Step-by-step substitutions in a helical minibinder against a DUF3303 domain-containing protein

The target is a DUF3303 domain-containing protein from Pseudomonadota, and the binder is a minibinder of 75 residues.

Target sequence: MLYLVTSSPRPEAPSTVRARQLQFWNWFDGLIEQGTARHVYARLGRGLVAVMDVESPEDLHALLNQWAEYVPASFEVQTLLPREHQAQLVRAAAGA
Starting binder sequence: SEERRALEERERELEGMIRRTEANIERKERELREAEGEGDAEVAAIYREMIRSAEGRLREFQAALREVREALRRL

Folding the sequences together gives this model.
């Protein structure tokens, strides 16, 4: 299942959290390598936008709790479908 | 067959994981060189640890890919 995750970390000086930020990226790069995290971008200022591919909302919740242990943050989550799913719906409706 | 199709899908997944891991290692090696050039020993040590960890994962993925390819040859 696909989720759009937007993180909003609490304000902190970058110099005071450098080591935690590097540890976070080591952990998050593992998710990228596995394909769990896709299309990852830094937000201007602070935070990330990522497409997460997990099997359940429970799995995503566990990942976000781990994320927050490195970088305290609030998260916005939207469920997504692949573009192909919408394209199939449009083709089926056109043939009806 | 369903068995062949499943193995081919796993092969593609592992190839993607390997490519992404190799790209991450290359990026970390560049960042390590930058930290060393700036004299930031603490950051450099962290990047060395990250590279070692990623190299371990890479070897695991490569071993898994060899196993999948061997299984495909036997079908």
């Amino acid at each position: 299942m696909l989720y759009l995750v937007t993180s909003s970390p609490r304000p902190e000086a970058p110099s005071t959290v450098r080591a935690r930020q590097l540890q976070f990226w080591n952990w998050f790069d593992g998710l990228i390598e596995q394909g769990t995290a896709r299309h990852v971008y830094a937000r201007l200022g602070r935070g990330l936008v990522a497409v997460m591919d997990v099997e359940s909302p429970e799995d995503l919740h566990a990942l976000l709790n781990q994320w927050a242990e490195y970088v305290p943050a609030s998260f916005e989550v939207q469920t997504l479908l692949p573009r192909e799913h919408q394209a199939q719906l449009v083709r089926a409706a056109a043939g009806a | 067959s369903e068995e062949r199709r499943a193995l081919e899908e796993r092969e593609r997944e592992l190839e993607g994981m390997i490519r992404r891991t190799e790209a991450n290692i290359e990026r970390k090696e560049r960042e390590l060189r930058e930290a060393e050039g700036e004299g930031d020993a603490e950051v450099a040590a962290i990047y060395r640890e990250m590279i070692r960890s990623a190299e371990g994962r890479l070897r695991e993925f490569q071993a898994a890919l060899r196993e999948v390819r061997e299984a495909l040859r036997r079908l």

The structures described here are computed, and every change in binding is a computational model's prediction rather than an observation.

The first step is R57E. In the R57E variant, recognition of the target is predicted to be far poorer. Position 57 lies on the binder's second helix, where the arginine forms a salt bridge with the target's E33. Glutamate reverses the charge, and the model no longer settles on a trustworthy arrangement of the two proteins, so there are no new contacts to read. A likely reason is that two negative side chains, E57 on the binder and E33 on the target, would repel each other where opposite charges had attracted. The parent sequence keeps R57.

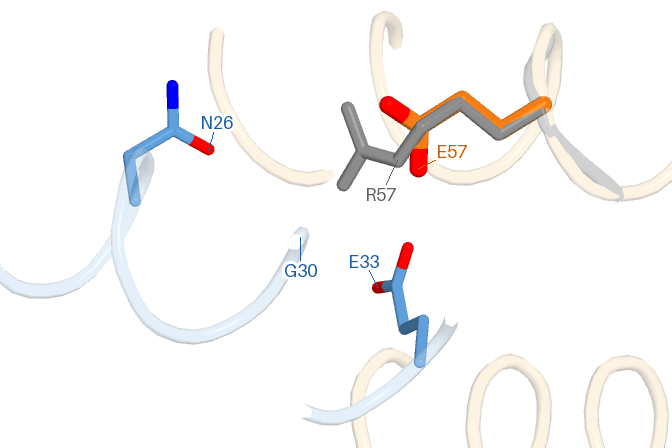
Close-up of R57E laid onto the parent pose, with the old side chain in gray, the new one in orange and target residues N26, G30 and E33 in blue. In every panel, a dashed line is a polar contact in that particular model; only those that persist from model to model count as bonds in the text.

The next step, R57V, tests the same position without any charge. R57V seems to diminish affinity, and the predicted loss is again large. The arginine's salt bridge with the target's E33 has no counterpart in valine, which is shorter and purely hydrophobic. Here too the model gives no dependable placement of the binder. Since valine brings no repulsion, the loss probably reflects the missing positive partner for E33. R57 stays in the parent sequence.

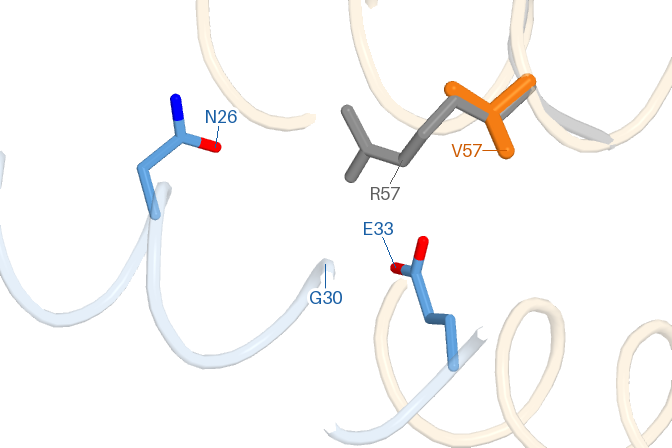
Close-up of R57V laid onto the parent pose, with target residues N26, G30 and E33.

Attention moves to the first helix with K28Y. This substitution yields a binder that, compared to the parent sequence, is predicted to grip the target more firmly. The original lysine makes a salt bridge with the target's D29; tyrosine replaces it with a hydrogen bond to the same residue. Elsewhere, the binder's T21 gains a hydrogen bond to the target's E33, while M50 gives up its packing against L22. Tyrosine may suit the site because it joins a polar hydroxyl to a broad aromatic ring, though the shifts at T21 and M50 mean the gain cannot be pinned on the D29 contact alone. K28Y is carried forward, and the parent sequence now has Y28.

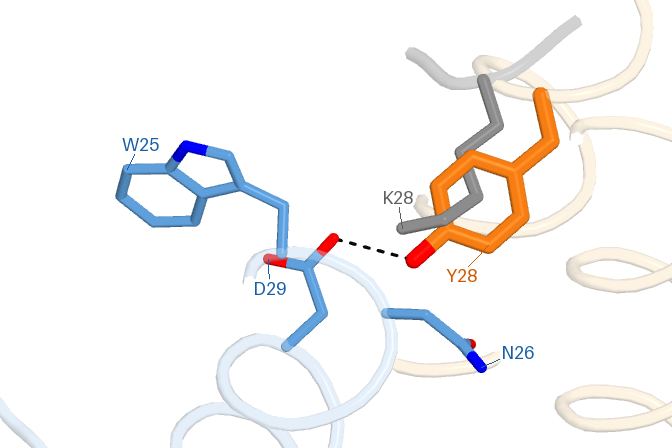
Close-up of K28Y, with target residues W25, N26 and D29.

The following step returns to the second helix with R57H. Checked in silico, R57H looks like a binder downgrade, a plain one. Histidine still reaches the target's E33, but through a hydrogen bond in place of the arginine's salt bridge. Two neighbors on the binder's first helix also lose contacts with E33: R20 no longer packs against it, and T21 no longer hydrogen-bonds to it. Histidine is often uncharged near neutral pH, so it is probably a weaker partner for an acidic residue than arginine is. The substitution is dropped and R57 remains.

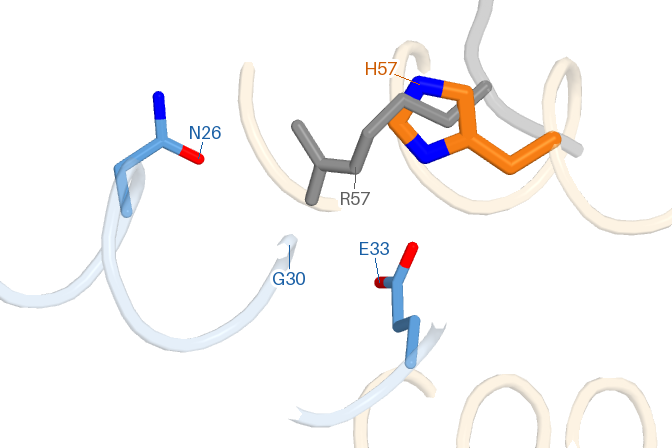
Close-up of R57H, with target residues N26, G30 and E33.

The next step is R20N, on the first helix. In the R20N variant, recognition of the target is predicted to be far poorer. In the parent sequence, the R20 side chain hydrogen-bonds to the target's backbone at I32 and E33 and also packs against E33. Asparagine keeps only the packing. At a distance, the binder's E42 also loses its salt bridge with the target's R18. Asparagine is polar but much shorter than arginine, which probably explains why the backbone contacts disappear. The parent sequence retains R20.

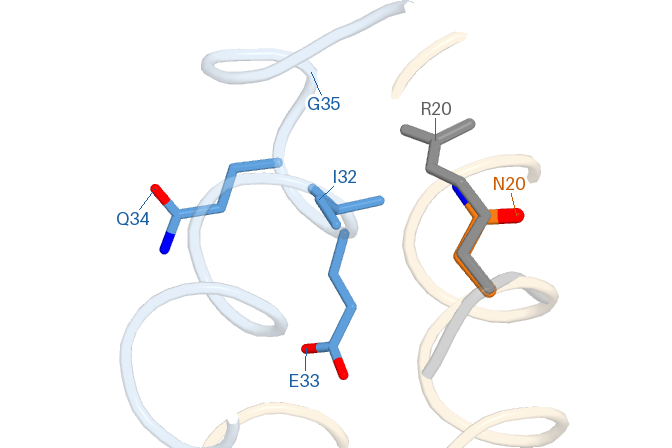
Close-up of R20N, with target residues I32, E33, Q34 and G35.

One turn further along the same helix comes N24R. N24R seems to diminish affinity, with a large predicted drop. The asparagine packs against the target's D29 and hydrogen-bonds to E33. Arginine might look attractive beside two acidic residues, yet the model finds no reliable way to dock this variant. Charge alone would not predict that result; the much greater bulk of arginine is a plausible cause, if the space around position 24 is tight. N24 is kept.

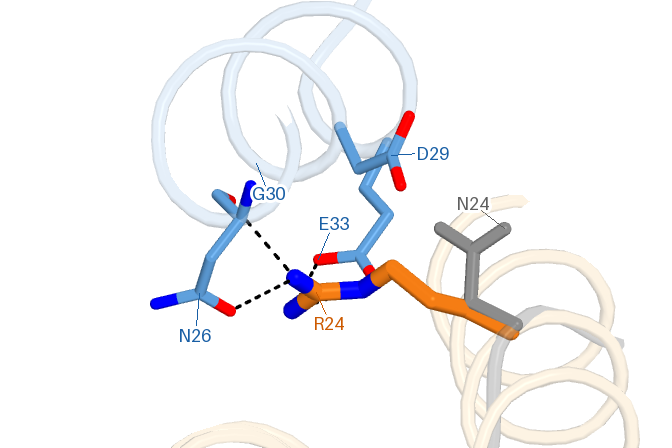
Close-up of N24R, with target residues N26, D29, G30 and E33.

The second helix is the setting for S53G. This substitution yields a binder that, compared to the parent sequence, is predicted to grip the target just as firmly. The serine has only a marginal contact with the target's N26, and glycine, which has no side chain beyond a hydrogen, makes no lasting contact at all. With so little at stake in the interface, a near-neutral result is reasonable. The substitution is not carried forward, and S53 stays.

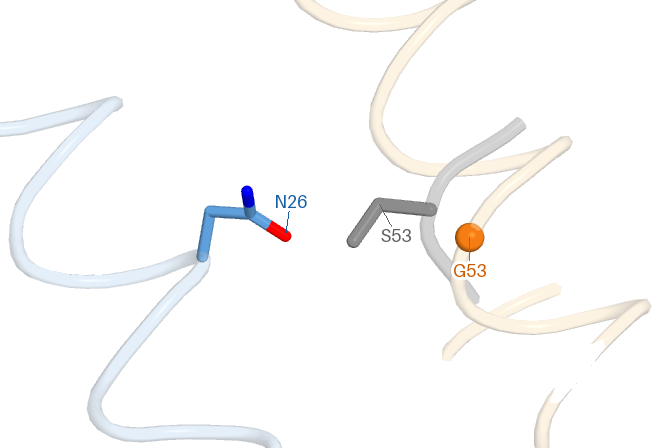
Close-up of S53G, with target residue N26.

Position 28 is tried again with Y28D. Checked in silico, Y28D looks like a wash. The tyrosine's hydrogen bond to the target's D29 is gone, and the new aspartate places a like charge close to that residue. Meanwhile the binder's M50 gains packing against the target's W25. Charge repulsion would suggest a loss, so the local contacts do not explain the outcome; the new M50 packing may offset some of the cost, but nothing isolates its effect. Y28 remains in the parent sequence.

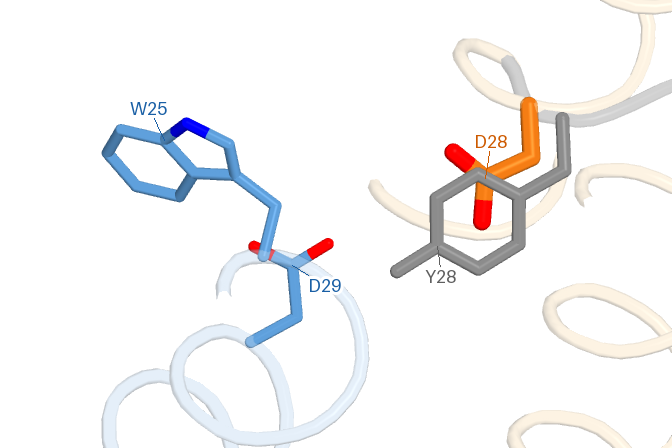
Close-up of Y28D, with target residues W25 and D29.

The next step trims a first-helix side chain by a single methyl group: T21S. In the T21S variant, recognition of the target is predicted to be better. Threonine both packs against the target's E33 and hydrogen-bonds to it, whereas in this model serine shows only the packing. A lost hydrogen bond would not normally point to a gain, so the listed contacts leave the improvement unexplained. Serine does keep a hydroxyl group in a smaller side chain. T21S is carried forward, and the parent sequence now has both Y28 and S21.

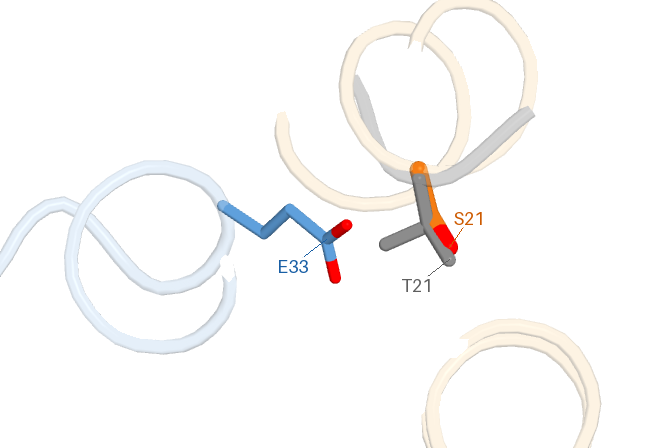
Close-up of T21S, with target residue E33.

N24D follows, exchanging an amide for an acid of nearly the same size. N24D seems to diminish affinity, and strongly so by prediction. The asparagine had been hydrogen-bonding to the target's E33; with aspartate, the model offers no convincing bound arrangement. As the size hardly changes, the likely problem is the added negative charge, set near the target's acidic E33 and D29. The parent sequence keeps N24.

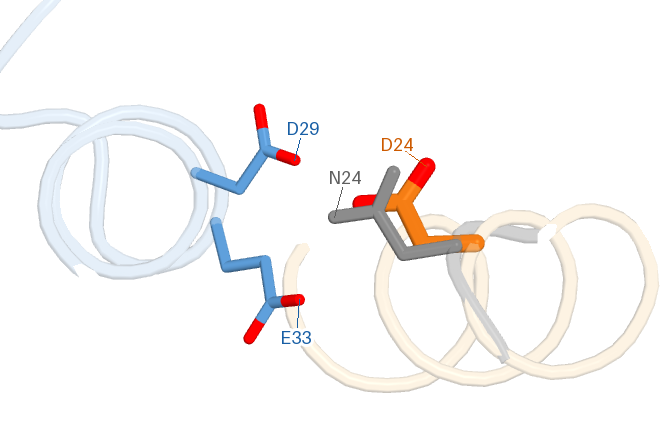
Close-up of N24D laid onto the parent pose, with target residues D29 and E33.

Near the start of the first helix, the next step is A6I. This substitution yields a binder that, compared to the parent sequence, is predicted to hold the target about equally well. Neither the small alanine nor the larger, greasier isoleucine makes a lasting contact with the target. Added hydrophobic bulk has little opportunity to help binding directly when it lies away from the partner's surface. A6 stays in place.

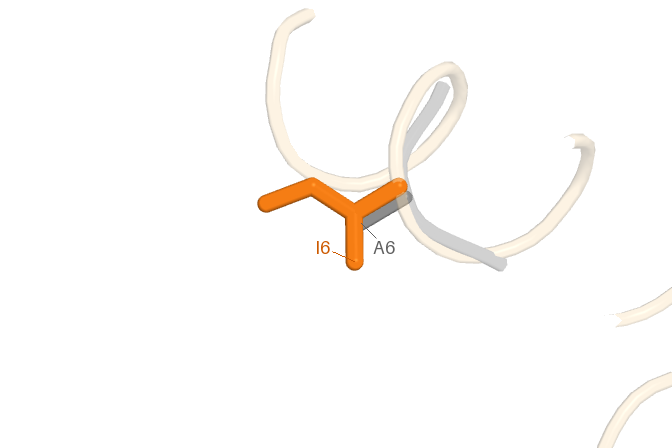
Close-up of A6I, where no target residue is near enough to be drawn.

F61H is made toward the far end of the second helix. Checked in silico, F61H looks like a binder downgrade, and a large one. The phenylalanine packs against the target's Q34. Histidine loses that packing and has only a slight contact with E33. Both side chains carry rings, but histidine's is smaller and more polar, so it is probably a poorer source of hydrophobic packing here. F61 is retained.

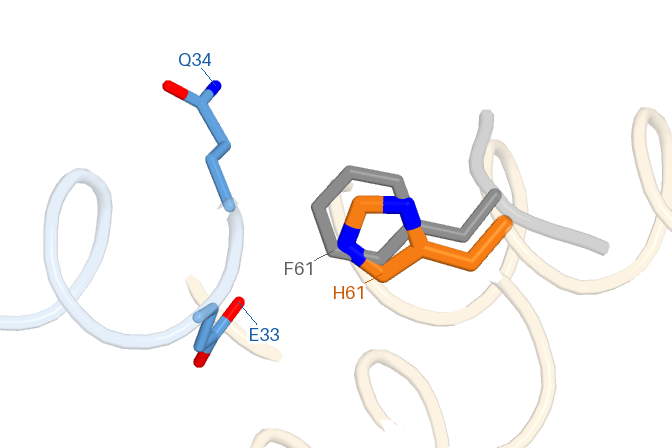
Close-up of F61H, with target residues E33 and Q34.

The next step, E55Q, removes a negative charge from the second helix. In the E55Q variant, recognition of the target is predicted to be essentially intact. Glutamate and glutamine are similar in size, and neither makes a lasting contact with the target at this position. The absence of a direct role in the interface is probably why losing the charge matters so little. The parent sequence continues with E55.

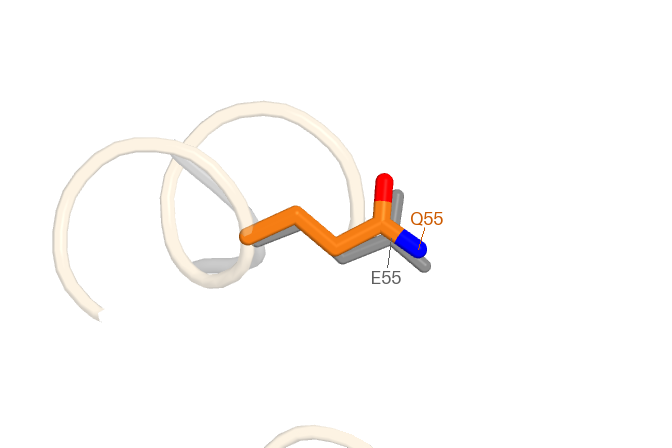
Close-up of E55Q, where no target residue is near enough to be drawn.

M17I exchanges one hydrophobic side chain for another on the first helix. M17I seems to diminish affinity, with a large predicted loss. Methionine packs against the target's E33 and Q34, and isoleucine still does so. The binder's M50 even gains packing against L22, but R20 loses its hydrogen bond to the backbone of I32. Isoleucine is branched and less flexible than methionine, so it may fit less well and disturb its surroundings, although the preserved packing leaves the size of the loss only partly explained. M17 remains.

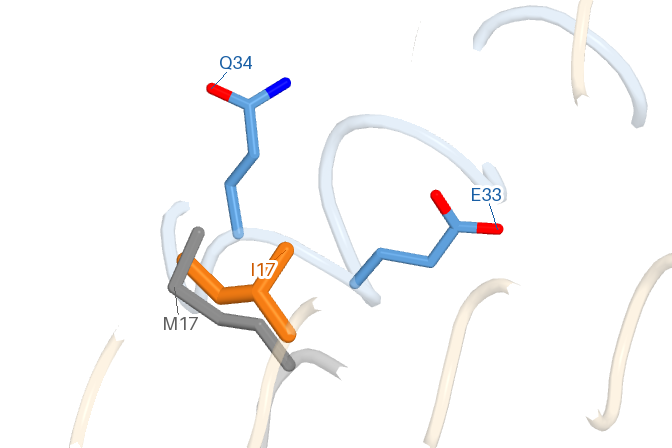
Close-up of M17I, with target residues E33 and Q34.

The second helix is changed once more with M50A. This substitution yields a binder that, compared to the parent sequence, is predicted to grip the target more firmly. Methionine packs against the target's N26, and the much smaller alanine still does. Around it, the binder's Y28 gains packing against N26 and I46 gains packing against Q23, while V43 loses its contact with R18. A shorter side chain may leave room for these neighbors to settle closer to the target. M50A is carried forward, joining Y28 and S21 in the parent sequence.

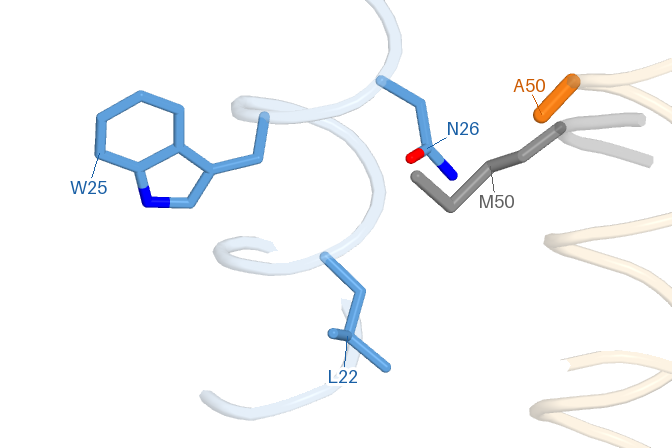
Close-up of M50A, with target residues L22, W25 and N26.

The next step is S21D, on the first helix. Checked in silico, S21D looks like a severe binder downgrade. In the current parent sequence, serine packs against the target's E33 and hydrogen-bonds to it. Once aspartate takes its place, the model cannot commit to a binding arrangement. The probable cause is repulsion between the new negative charge and E33. S21 is kept.

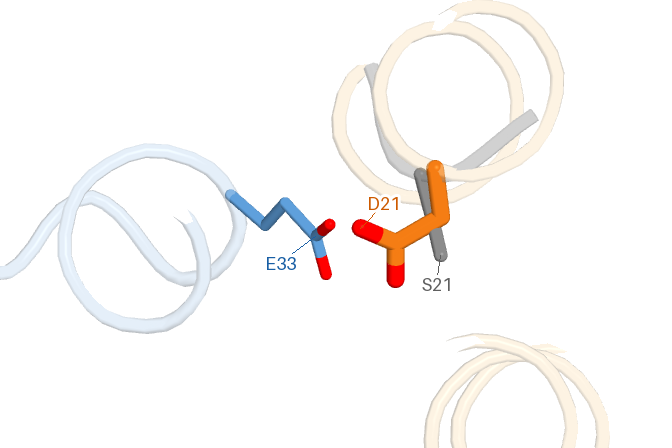
Close-up of S21D laid onto the parent pose, with target residue E33.

The best design overall is therefore the one carrying K28Y + T21S + M50A, and it is predicted to bind far better than the starting sequence.

Final binder sequence: SEERRALEERERELEGMIRRSEANIERYERELREAEGEGDAEVAAIYREAIRSAEGRLREFQAALREVREALRRL

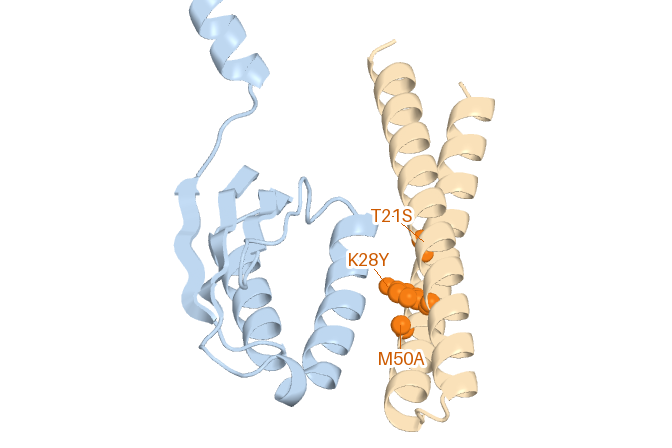
The whole final complex, with the target in pale blue, the binder in pale orange and the side chains that differ from the start shown as orange spheres.

Taken together, the predictions favor a binder that answers the target's acidic residues, E33 and D29, with well-placed positive and neutral polar groups. At position 57, arginine is the best of the four side chains tried: it pairs with E33, while glutamate, valine and histidine all fall short. At position 20, a long arginine that reaches the backbone of I32 and E33 is favored over asparagine. Position 24 favors asparagine, since both a bulky positive residue and a similarly sized negative one are predicted to fail. Position 21 favors a small hydroxyl side chain, serine ahead of threonine, and does not tolerate aspartate.

The hydrophobic contacts are also selective. Methionine at 17 and phenylalanine at 61 are favored for packing near E33 and Q34, and isoleucine or histidine, respectively, is best avoided there. At position 50, alanine beside N26 is preferred to methionine. Position 28 is less clear: tyrosine is predicted to improve on lysine, but aspartate scarcely differs from tyrosine, so no simple charge rule holds. Changes at 6, 53 and 55, which have little or no contact with the target, offer little by these predictions. The main things to avoid are negative charge facing E33 at positions 21, 24 and 57, and the loss of the arginines that engage it.